Sequence changes in a nanobody against a polyhydroxyalkanoic acid system family protein

The target is a polyhydroxyalkanoic acid system family protein from Myxococcota.

Target sequence: MKYSVKHGLADTSRVRLVVEKAYSAYEERLRDYRPSIDWTGDQQAKIGFTVMSQSVSAELEFDEQELRIDGKVPFLFRPFQGKIESVLGREMDKWLEKARNGEI

Starting nanobody, numbered sequentially along the chain: QVQLQESGGGLVQAGGSLRLSCAGSGRIFENYLMAWFRQAPGKEREFVSSINGSDGATVYRDSVKGRFTIARDNAANAVYLQMNSLKPEDTAVYYCAALDINSIKEYWGQGTQVTVSS

Computed backbone of the complex, before any changes:
Amino acid sequence: MKYSVKHGLADTSRVRLVVEKAYSAYEERLRDYRPSIDWTGDQQAKIGFTVMSQSVSAELEFDEQELRIDGKVPFLFRPFQGKIESVLGREMDKWLEKARNGEI
Amino acid sequence: QVQLQESGGGLVQAGGSLRLSCAGSGRIFENYLMAWFRQAPGKEREFVSSINGSDGATVYRDSVKGRFTIARDNAANAVYLQMNSLKPEDTAVYYCAALDINSIKEYWGQGTQVTVSS
Repeated sequence: MKYSVKHGLADTSRVRLVVEKAYSAYEERLRDYRPSIDWTGDQQAKIGFTVMSQSVSAELEFDEQELRIDGKVPFLFRPFQGKIESVLGREMDKWLEKARNGEI
Repeated sequence: QVQLQESGGGLVQAGGSLRLSCAGSGRIFENYLMAWFRQAPGKEREFVSSINGSDGATVYRDSVKGRFTIARDNAANAVYLQMNSLKPEDTAVYYCAALDINSIKEYWGQGTQVTVSS
């Protein structure tokens, strides 16, 4: 599963703030699924949670132009892969728009 | 809100068949992912099969493909696992599970024992 978008923000520190704010918002709603974020660099993070006994992880990275997410969908969730991708895209677009509008 | 109950387990000789049922006490909507898992003694719980009720898409672990069939009956609010050509290594407690993808809410049944004797 891959998602990529031109973020439209002034610099990567703004992108990092968006990621941190989004994670914090979802961490509370998903705390029963052991959410985690591990910043492996200033512009790279590994995000994880566990659902239906399956570890789900994604690698997120960004540069001056793009935000990219590369996640491995567990085999059992393959029947829902399209819906998962759609939800991810919609949520990321929402957060990026908030940042572009100065709401973050 | 959803409670799941498995039935249909038992003792069967190798080569035999069983049909497991998973009944929901709350509505299992077509947009839920329904799945079967199993756990043998001393082992981790492992995925067996899943089905998307809305389009009928299915997935099977390789070791059961061609022998097991998952099916959903929306009118009966139930999911089934037809298990054919059973092997001793299929012996496990079988669990039904459901995931509401919209709310990220998972539900688990209590499990039903399947024992395959040689």

All structures here are computed, and every effect on binding is a prediction drawn from them rather than a measurement.

The first trial changes the starting binder by p.Ser50Ile, p.Ala57Lys and p.Leu99Gln. Ser50 hydrogen-bonds to the backbone of target Leu76, Ala57 rests on target Pro79, and Leu99 lies against target Val51, Met52 and Phe77. The variant should bind far less tightly than its parent, the best design so far. No reliable complex emerges. A polar glutamine plausibly suits that hydrophobic patch poorly, although any of the changes could contribute.

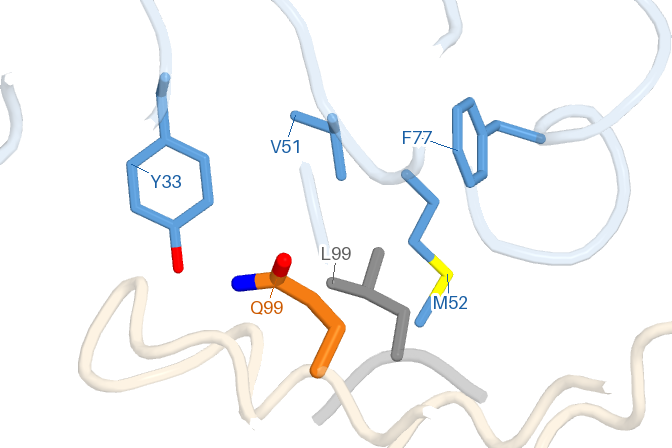
Binder change p.Leu99Gln near target Tyr33, Val51, Met52 and Phe77, with the old side chain gray, the new one orange and target residues blue. Dashes in these pictures mark polar contacts in a single prediction; a bond that most other predictions lack is treated as absent in the text.

The second trial combines p.Ser50Gly, p.Ile104Leu and p.Glu106Ser. Ile104 touches target Leu30, while Glu106 contacts target Tyr33 and Met52 and hydrogen-bonds to both. This variant is predicted to lose affinity. Positions 50 and 106 give up their hydrogen bonds, which may explain the loss, and Leu104 leans on target Tyr33 instead of Leu30.

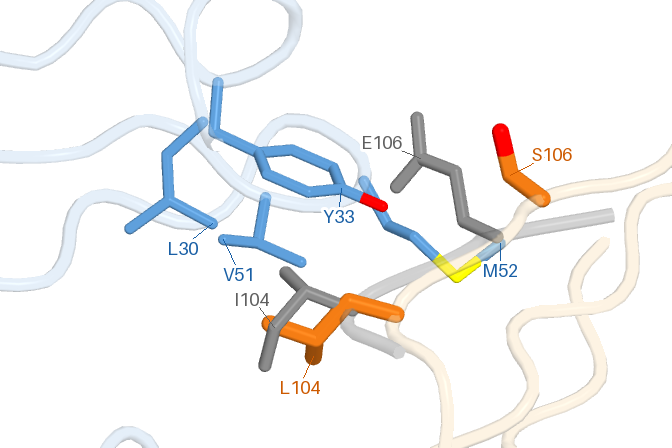
Changes p.Ile104Leu and p.Glu106Ser with target Leu30, Tyr33, Val51 and Met52.

Next come p.Leu33Met, p.Leu99Tyr and p.Ile101Phe. Binder Leu33 meets target Leu76, Phe77, Pro79 and Phe80, and Ile101 meets target Phe80, Lys83 and Ile84. The prediction flags this set as probably far looser than the parent. Tyr99 keeps the leucine's partners, but Phe101 leaves target Lys83 and Ile84, and binder Ser50 and Asn52 lose their bonds to the target backbone. The larger side chains may push the surfaces out of register.

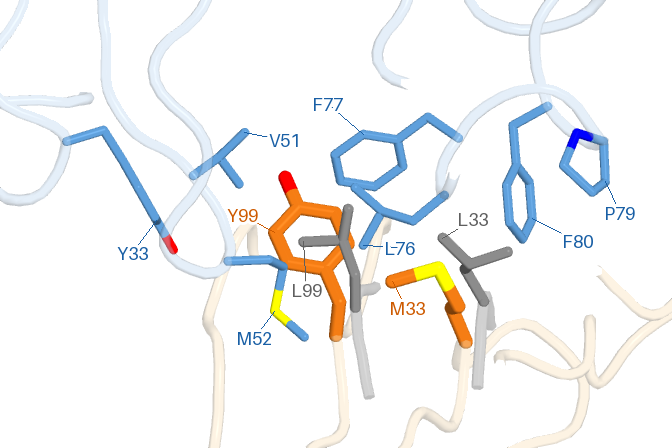
Changes p.Leu33Met and p.Leu99Tyr with target residues including Val51, Met52, Phe77 and Phe80.

The fourth trial, p.Tyr32His, replaces a CDR1 residue that only grazes target Phe80. The variant should bind about as well as the parent, which is retained. Histidine is equally peripheral, and a new hydrogen bond from binder Asn31 to target Lys83 brings no evident benefit.

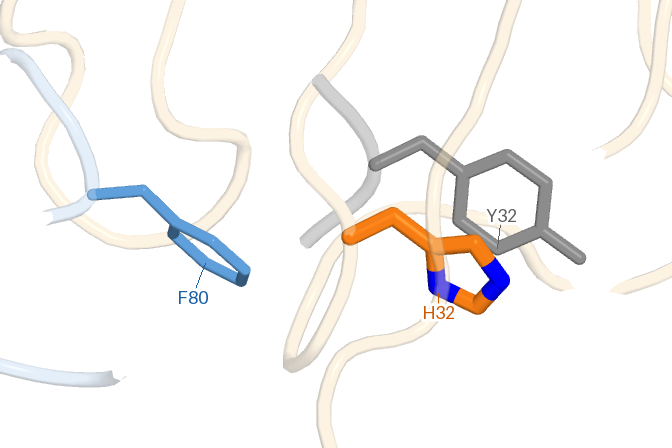
Change p.Tyr32His beside target Phe80.

The fifth trial joins p.Asn52Asp, p.Ile104Val and p.Lys105Glu. Binder Asn52 sits against target Pro79 and Phe80 and bonds to the Pro79 backbone, while Lys105 skims target Tyr33. The variant roughly keeps its predicted affinity and is not adopted. Asp52 trades the hydrogen bond for a salt bridge with target Lys83, perhaps an even exchange, and Val104 preserves the isoleucine's contacts.

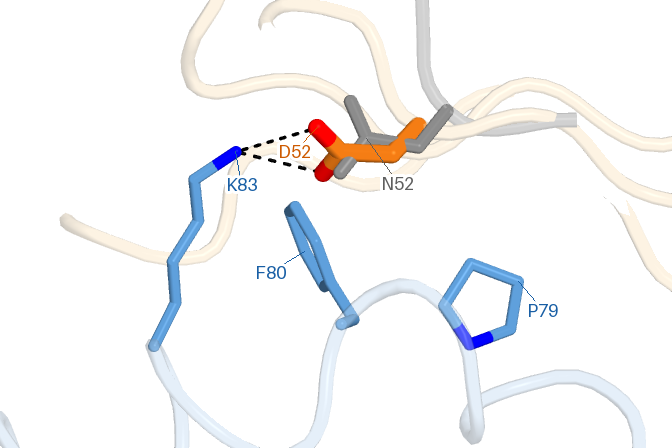
Change p.Asn52Asp with target Pro79, Phe80 and Lys83.

In the sixth trial, p.Ile104Thr alone alters the CDR3 residue that touches target Leu30 and bonds through its backbone to target Tyr33. Modelled binding is probably far looser than the parent's, and the binder cannot be placed with confidence. Threonine resembles the valine just tolerated but has a hydroxyl in place of a methyl group, which suggests that this site needs a nonpolar side chain.

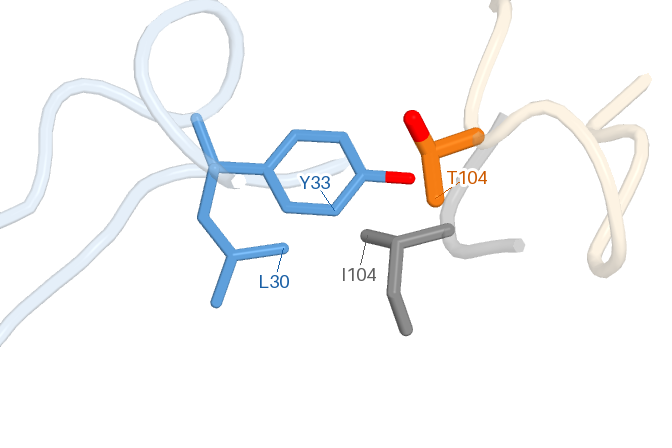
Change p.Ile104Thr with target Leu30 and Tyr33.

The seventh trial, p.Tyr32Asp, returns to the tyrosine at the edge of target Phe80. This variant should bind more tightly, and it becomes the parent. Aspartate itself hardly reaches the target, but binder Ile101 gains contact with target Val87, and binder Asn102 hydrogen-bonds to target Arg90. A negative charge may suit the target helix bearing Lys83 and Arg90, or the change may subtly reposition CDR3.

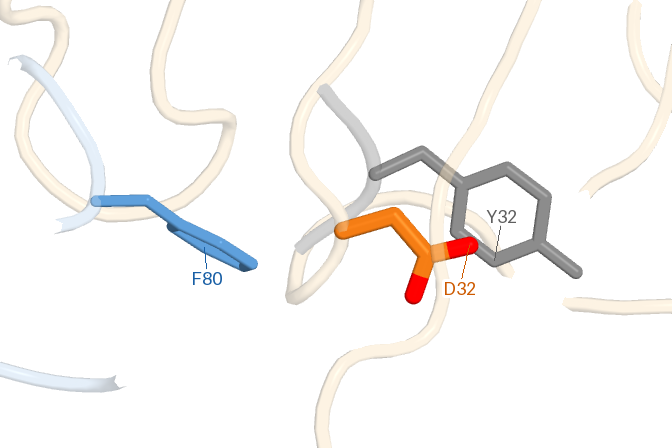
Change p.Tyr32Asp beside target Phe80.

The eighth trial repeats p.Asn52Asp and p.Ile104Val together with p.Asn102Ala, which replaces the partner of target Arg90. The variant loses affinity in the prediction. Asp52 and Val104 behave as before, whereas Ala102 cannot make the bond and binder Ile101 slips off target Lys83. The missing asparagine is the likeliest cause, though it is not tested alone.

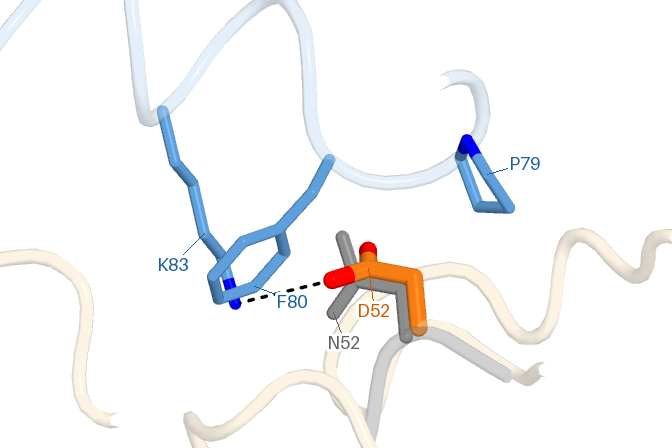
Change p.Asn52Asp among target Pro79, Phe80 and Lys83.

The ninth trial makes p.Gly53Val at a CDR2 position without lasting target contact. Its computed binding is probably indistinguishable from that of the parent, which stays. Valine also makes no steady contact, a likely reason for the tolerance, although the bond from binder Asn102 to target Arg90 disappears.

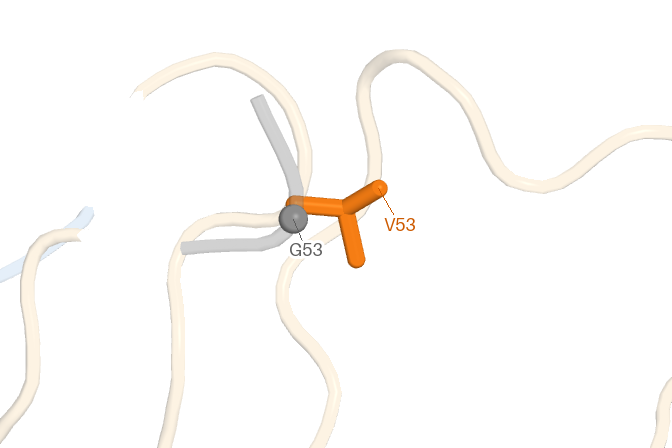
Change p.Gly53Val, with no target residue near enough to draw.

The tenth trial brings p.Leu33Val, p.Met34Arg and p.Ser103Arg. Binder Leu33 covers target Leu76, Phe77, Pro79 and Phe80, Met34 has no stable partner on the target, and Ser103 brushes target Leu30. The variant should bind more tightly than the parent, and all three changes are carried forward. Val33 keeps both target phenylalanines and exchanges Leu76 and Pro79 for Met52. The arginines make only glancing contacts, Arg34 with target Phe80 and Arg103 with target Arg29 and Leu30. The smaller valine may fit better, but the credit cannot be assigned to one change.

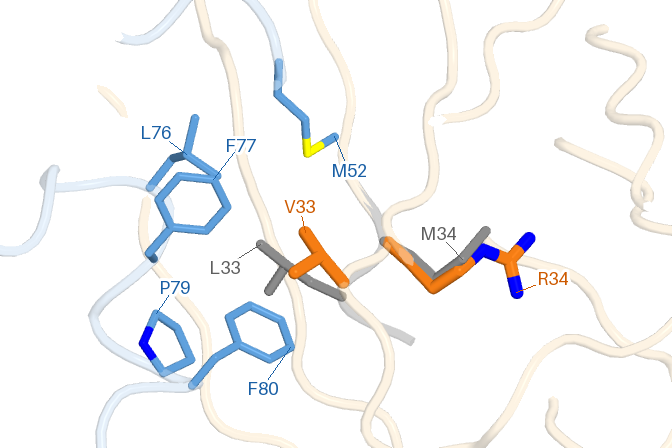
Changes p.Leu33Val and p.Met34Arg with target Met52, Leu76, Phe77, Pro79 and Phe80.

The eleventh trial applies p.Asp32Glu, p.Ser50Asn and p.Arg103Ile to two peripheral residues and the serine bonded to target Leu76. The variant is expected to lose affinity. Asn50 keeps that bond and the Ile103 backbone gains one to target Arg29, yet binder Asn52 and Ala57 no longer lie against target Pro79. The longer side chain at 50 may lift CDR2 from the proline.

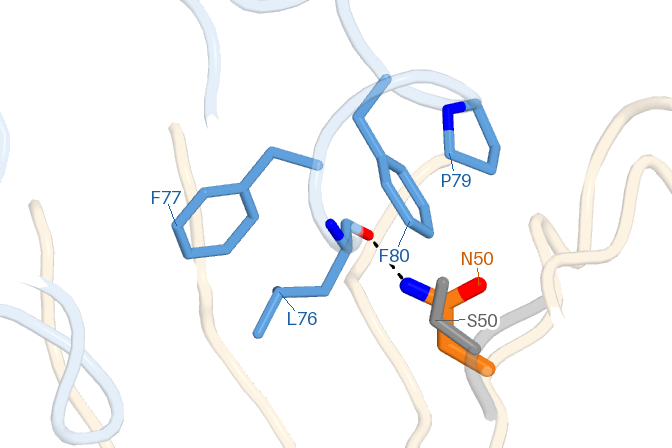
Change p.Ser50Asn with target Leu76, Phe77, Pro79 and Phe80.

The twelfth trial combines p.Asp32Leu, p.Ala57Thr and p.Thr58Leu. Asp32 borders target Phe80, Ala57 rests on target Pro79, and Thr58 just reaches that proline. The set is flagged as probably far looser in predicted binding. The contacts are essentially unchanged and do not explain this, though removal of the previously favorable aspartate may contribute.

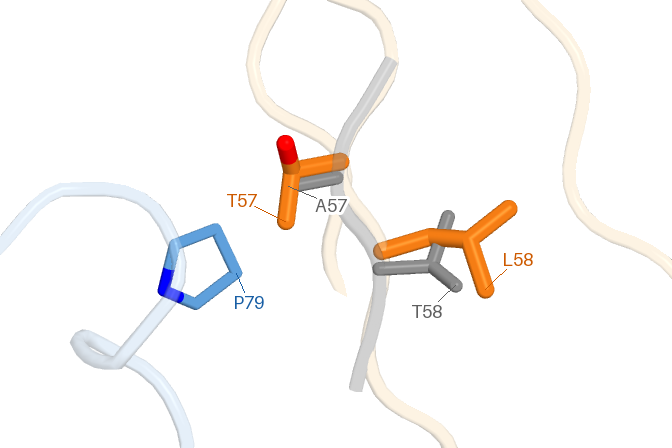
Changes p.Ala57Thr and p.Thr58Leu beside target Pro79.

The thirteenth trial revisits the positions near target Pro79 with p.Ala57Leu and p.Thr58Ile, adding p.Ile51Met where the binder grazes target Phe80. The variant should bind far less tightly than the parent. Leu57 still meets the proline, but binder Val33 parts from target Phe77, and Ile104 no longer presses against target Tyr33. These distant losses suggest that a bulkier CDR2 shifts the whole binder.

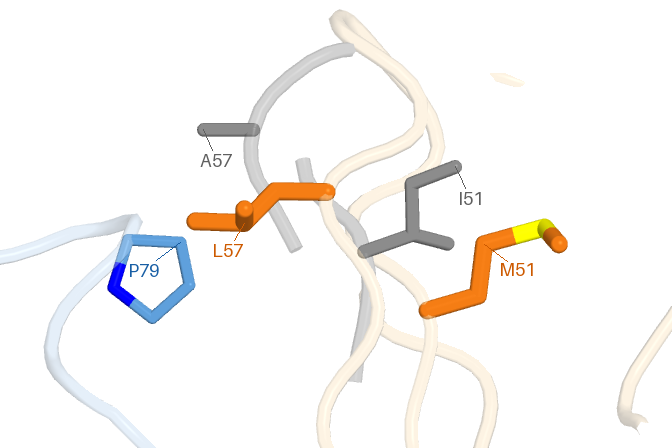
Changes p.Ala57Leu and p.Ile51Met with target Pro79.

The fourteenth trial isolates p.Leu99Ser, at the leucine facing target Val51, Met52 and Phe77. Predicted affinity falls steeply. Of these target residues, Ser99 reaches only Met52, and other binder contacts with target Pro79 and Tyr33 lapse. Serine is probably too small and polar to cover the patch.

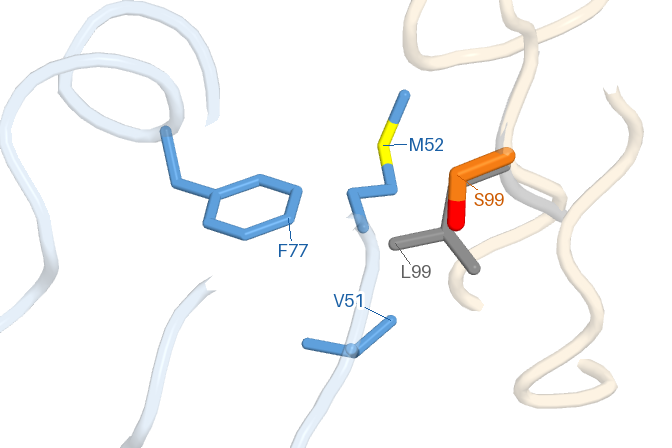
Change p.Leu99Ser with target Val51, Met52 and Phe77.

The fifteenth trial changes the same leucine by p.Leu99Phe, alongside p.Ile101Thr and p.Asn102Val. Ile101 contacts target Phe80, Lys83 and Ile84, and Asn102 bonds to target Arg90. The modelled complex is probably far looser than the parent's. Phe99 still covers the patch, but Thr101 retains only target Phe80, Val102 disengages, and binder Val33 and Ser50 lose contacts. As with tyrosine earlier, a ring at 99 may crowd its neighbors, although neither aromatic is tried alone.

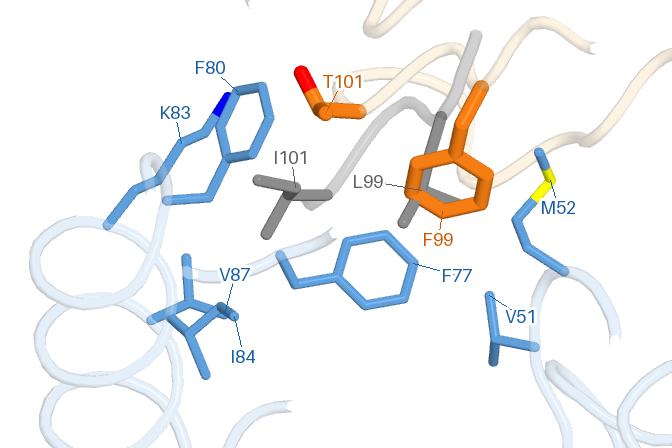
Changes p.Leu99Phe and p.Ile101Thr with target residues including Met52, Phe77, Phe80 and Ile84.

The sixteenth trial, p.Ile51Asn, alters a binder residue with only marginal contact to target Phe80. The variant should bind far more weakly than the parent. No dependable binding arrangement is found. This position usually points into a nanobody's core, so a polar residue may undermine the support for CDR2.

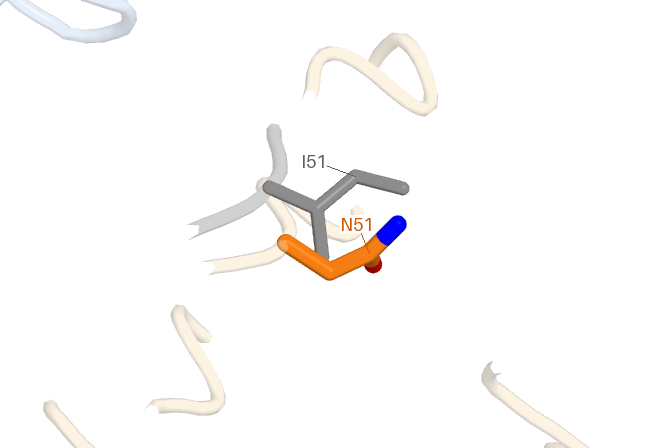
Change p.Ile51Asn, with no target residue in drawing range.

The seventeenth trial replaces the same isoleucine through p.Ile51Phe. The variant suffers a large loss of predicted affinity. Phe51 remains marginal to the interface, while binder Val33, Ser50 and Asn52 lose interactions with target Phe77, Leu76 and Pro79, respectively. Shape, as well as hydrophobicity, appears to matter at this supporting position.

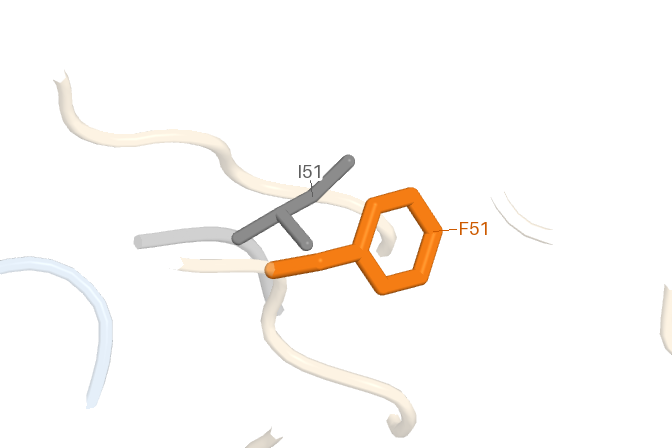
Change p.Ile51Phe, with no target residue close enough to show.

The eighteenth trial combines p.Val33Leu, p.Ile51Met and p.Ile101Ser. Binder Val33 and Ile101 both lie against target Phe80, which Ile51 only skims. The prediction marks this variant as probably far looser. Leu33 recovers its original contacts, and Ser101 hydrogen-bonds to target Lys83 but loses target Ile84. Reduced hydrophobic contact, the reversion at 33 and disturbance at 51 could each contribute.

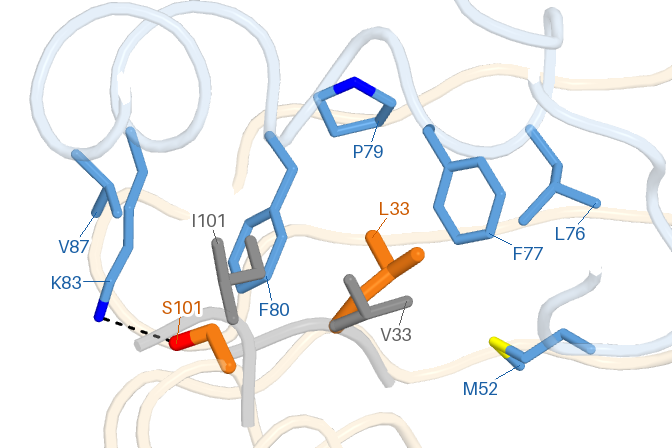
Changes p.Val33Leu and p.Ile101Ser with target residues including Met52, Phe77, Phe80 and Lys83.

The nineteenth trial, p.Glu106Met, replaces the glutamate that lies against target Tyr33 and Met52 and bonds to the Met52 backbone. The variant should bind far less tightly than the parent, and its placement on the target is uncertain. Methionine offers similar length without the carboxylate. Together with the earlier serine variant, this suggests that the side-chain hydrogen bond is important.

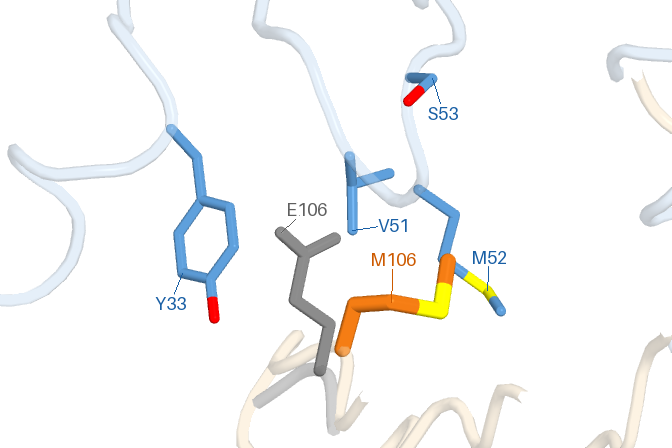
Change p.Glu106Met laid onto the parent's pose, with target Tyr33, Val51, Met52 and Ser53.

The best design overall comes from the tenth trial and carries p.Tyr32Asp, p.Leu33Val, p.Met34Arg and p.Ser103Arg. It is predicted to bind far more tightly than the starting nanobody, through a confidently modelled interface.

Final sequence: QVQLQESGGGLVQAGGSLRLSCAGSGRIFENDVRAWFRQAPGKEREFVSSINGSDGATVYRDSVKGRFTIARDNAANAVYLQMNSLKPEDTAVYYCAALDINRIKEYWGQGTQVTVSS

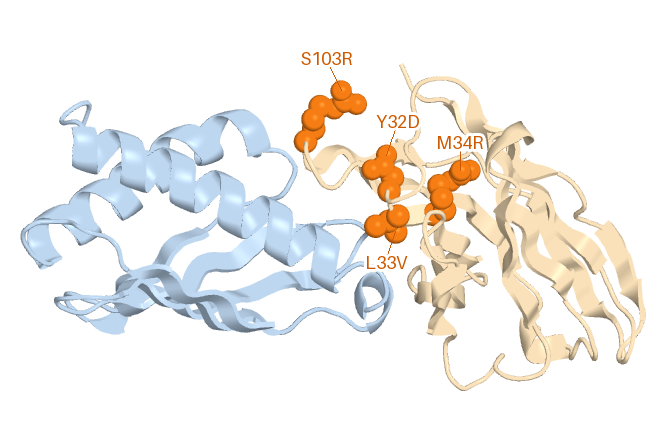
The final complex, with the target pale blue, the binder pale orange and side chains that differ from the start as orange spheres.

The predictions favor a binder that covers this target's hydrophobic surface with aliphatic side chains of moderate size. Binder Leu99 serves target Val51, Met52 and Phe77, Val33 serves target Met52, Phe77 and Phe80, and Ile101 serves target Phe80, Lys83 and Ile84. Isoleucine, or possibly valine, suits binder position 104 beside target Leu30 and Tyr33. Binder Phe37, Phe47, Val59 and Trp108 complete the nonpolar face, though none is varied.

Around that face, the favored design keeps binder Ser50, Asn52 and Glu106 bonded to the target backbone at Leu76, Pro79 and Met52, and binder Asn102 bonded to target Arg90. Aspartate at 32 and isoleucine at 51 are preferred in the binder despite making little direct contact. The predictions disfavor polar residues at binder positions 99 and 104 and loss of the carboxylate at 106. On the weaker evidence of combined changes, they also disfavor aromatic rings at 99 and 101, small polar residues at 101, and added bulk at 50, 57 and 58.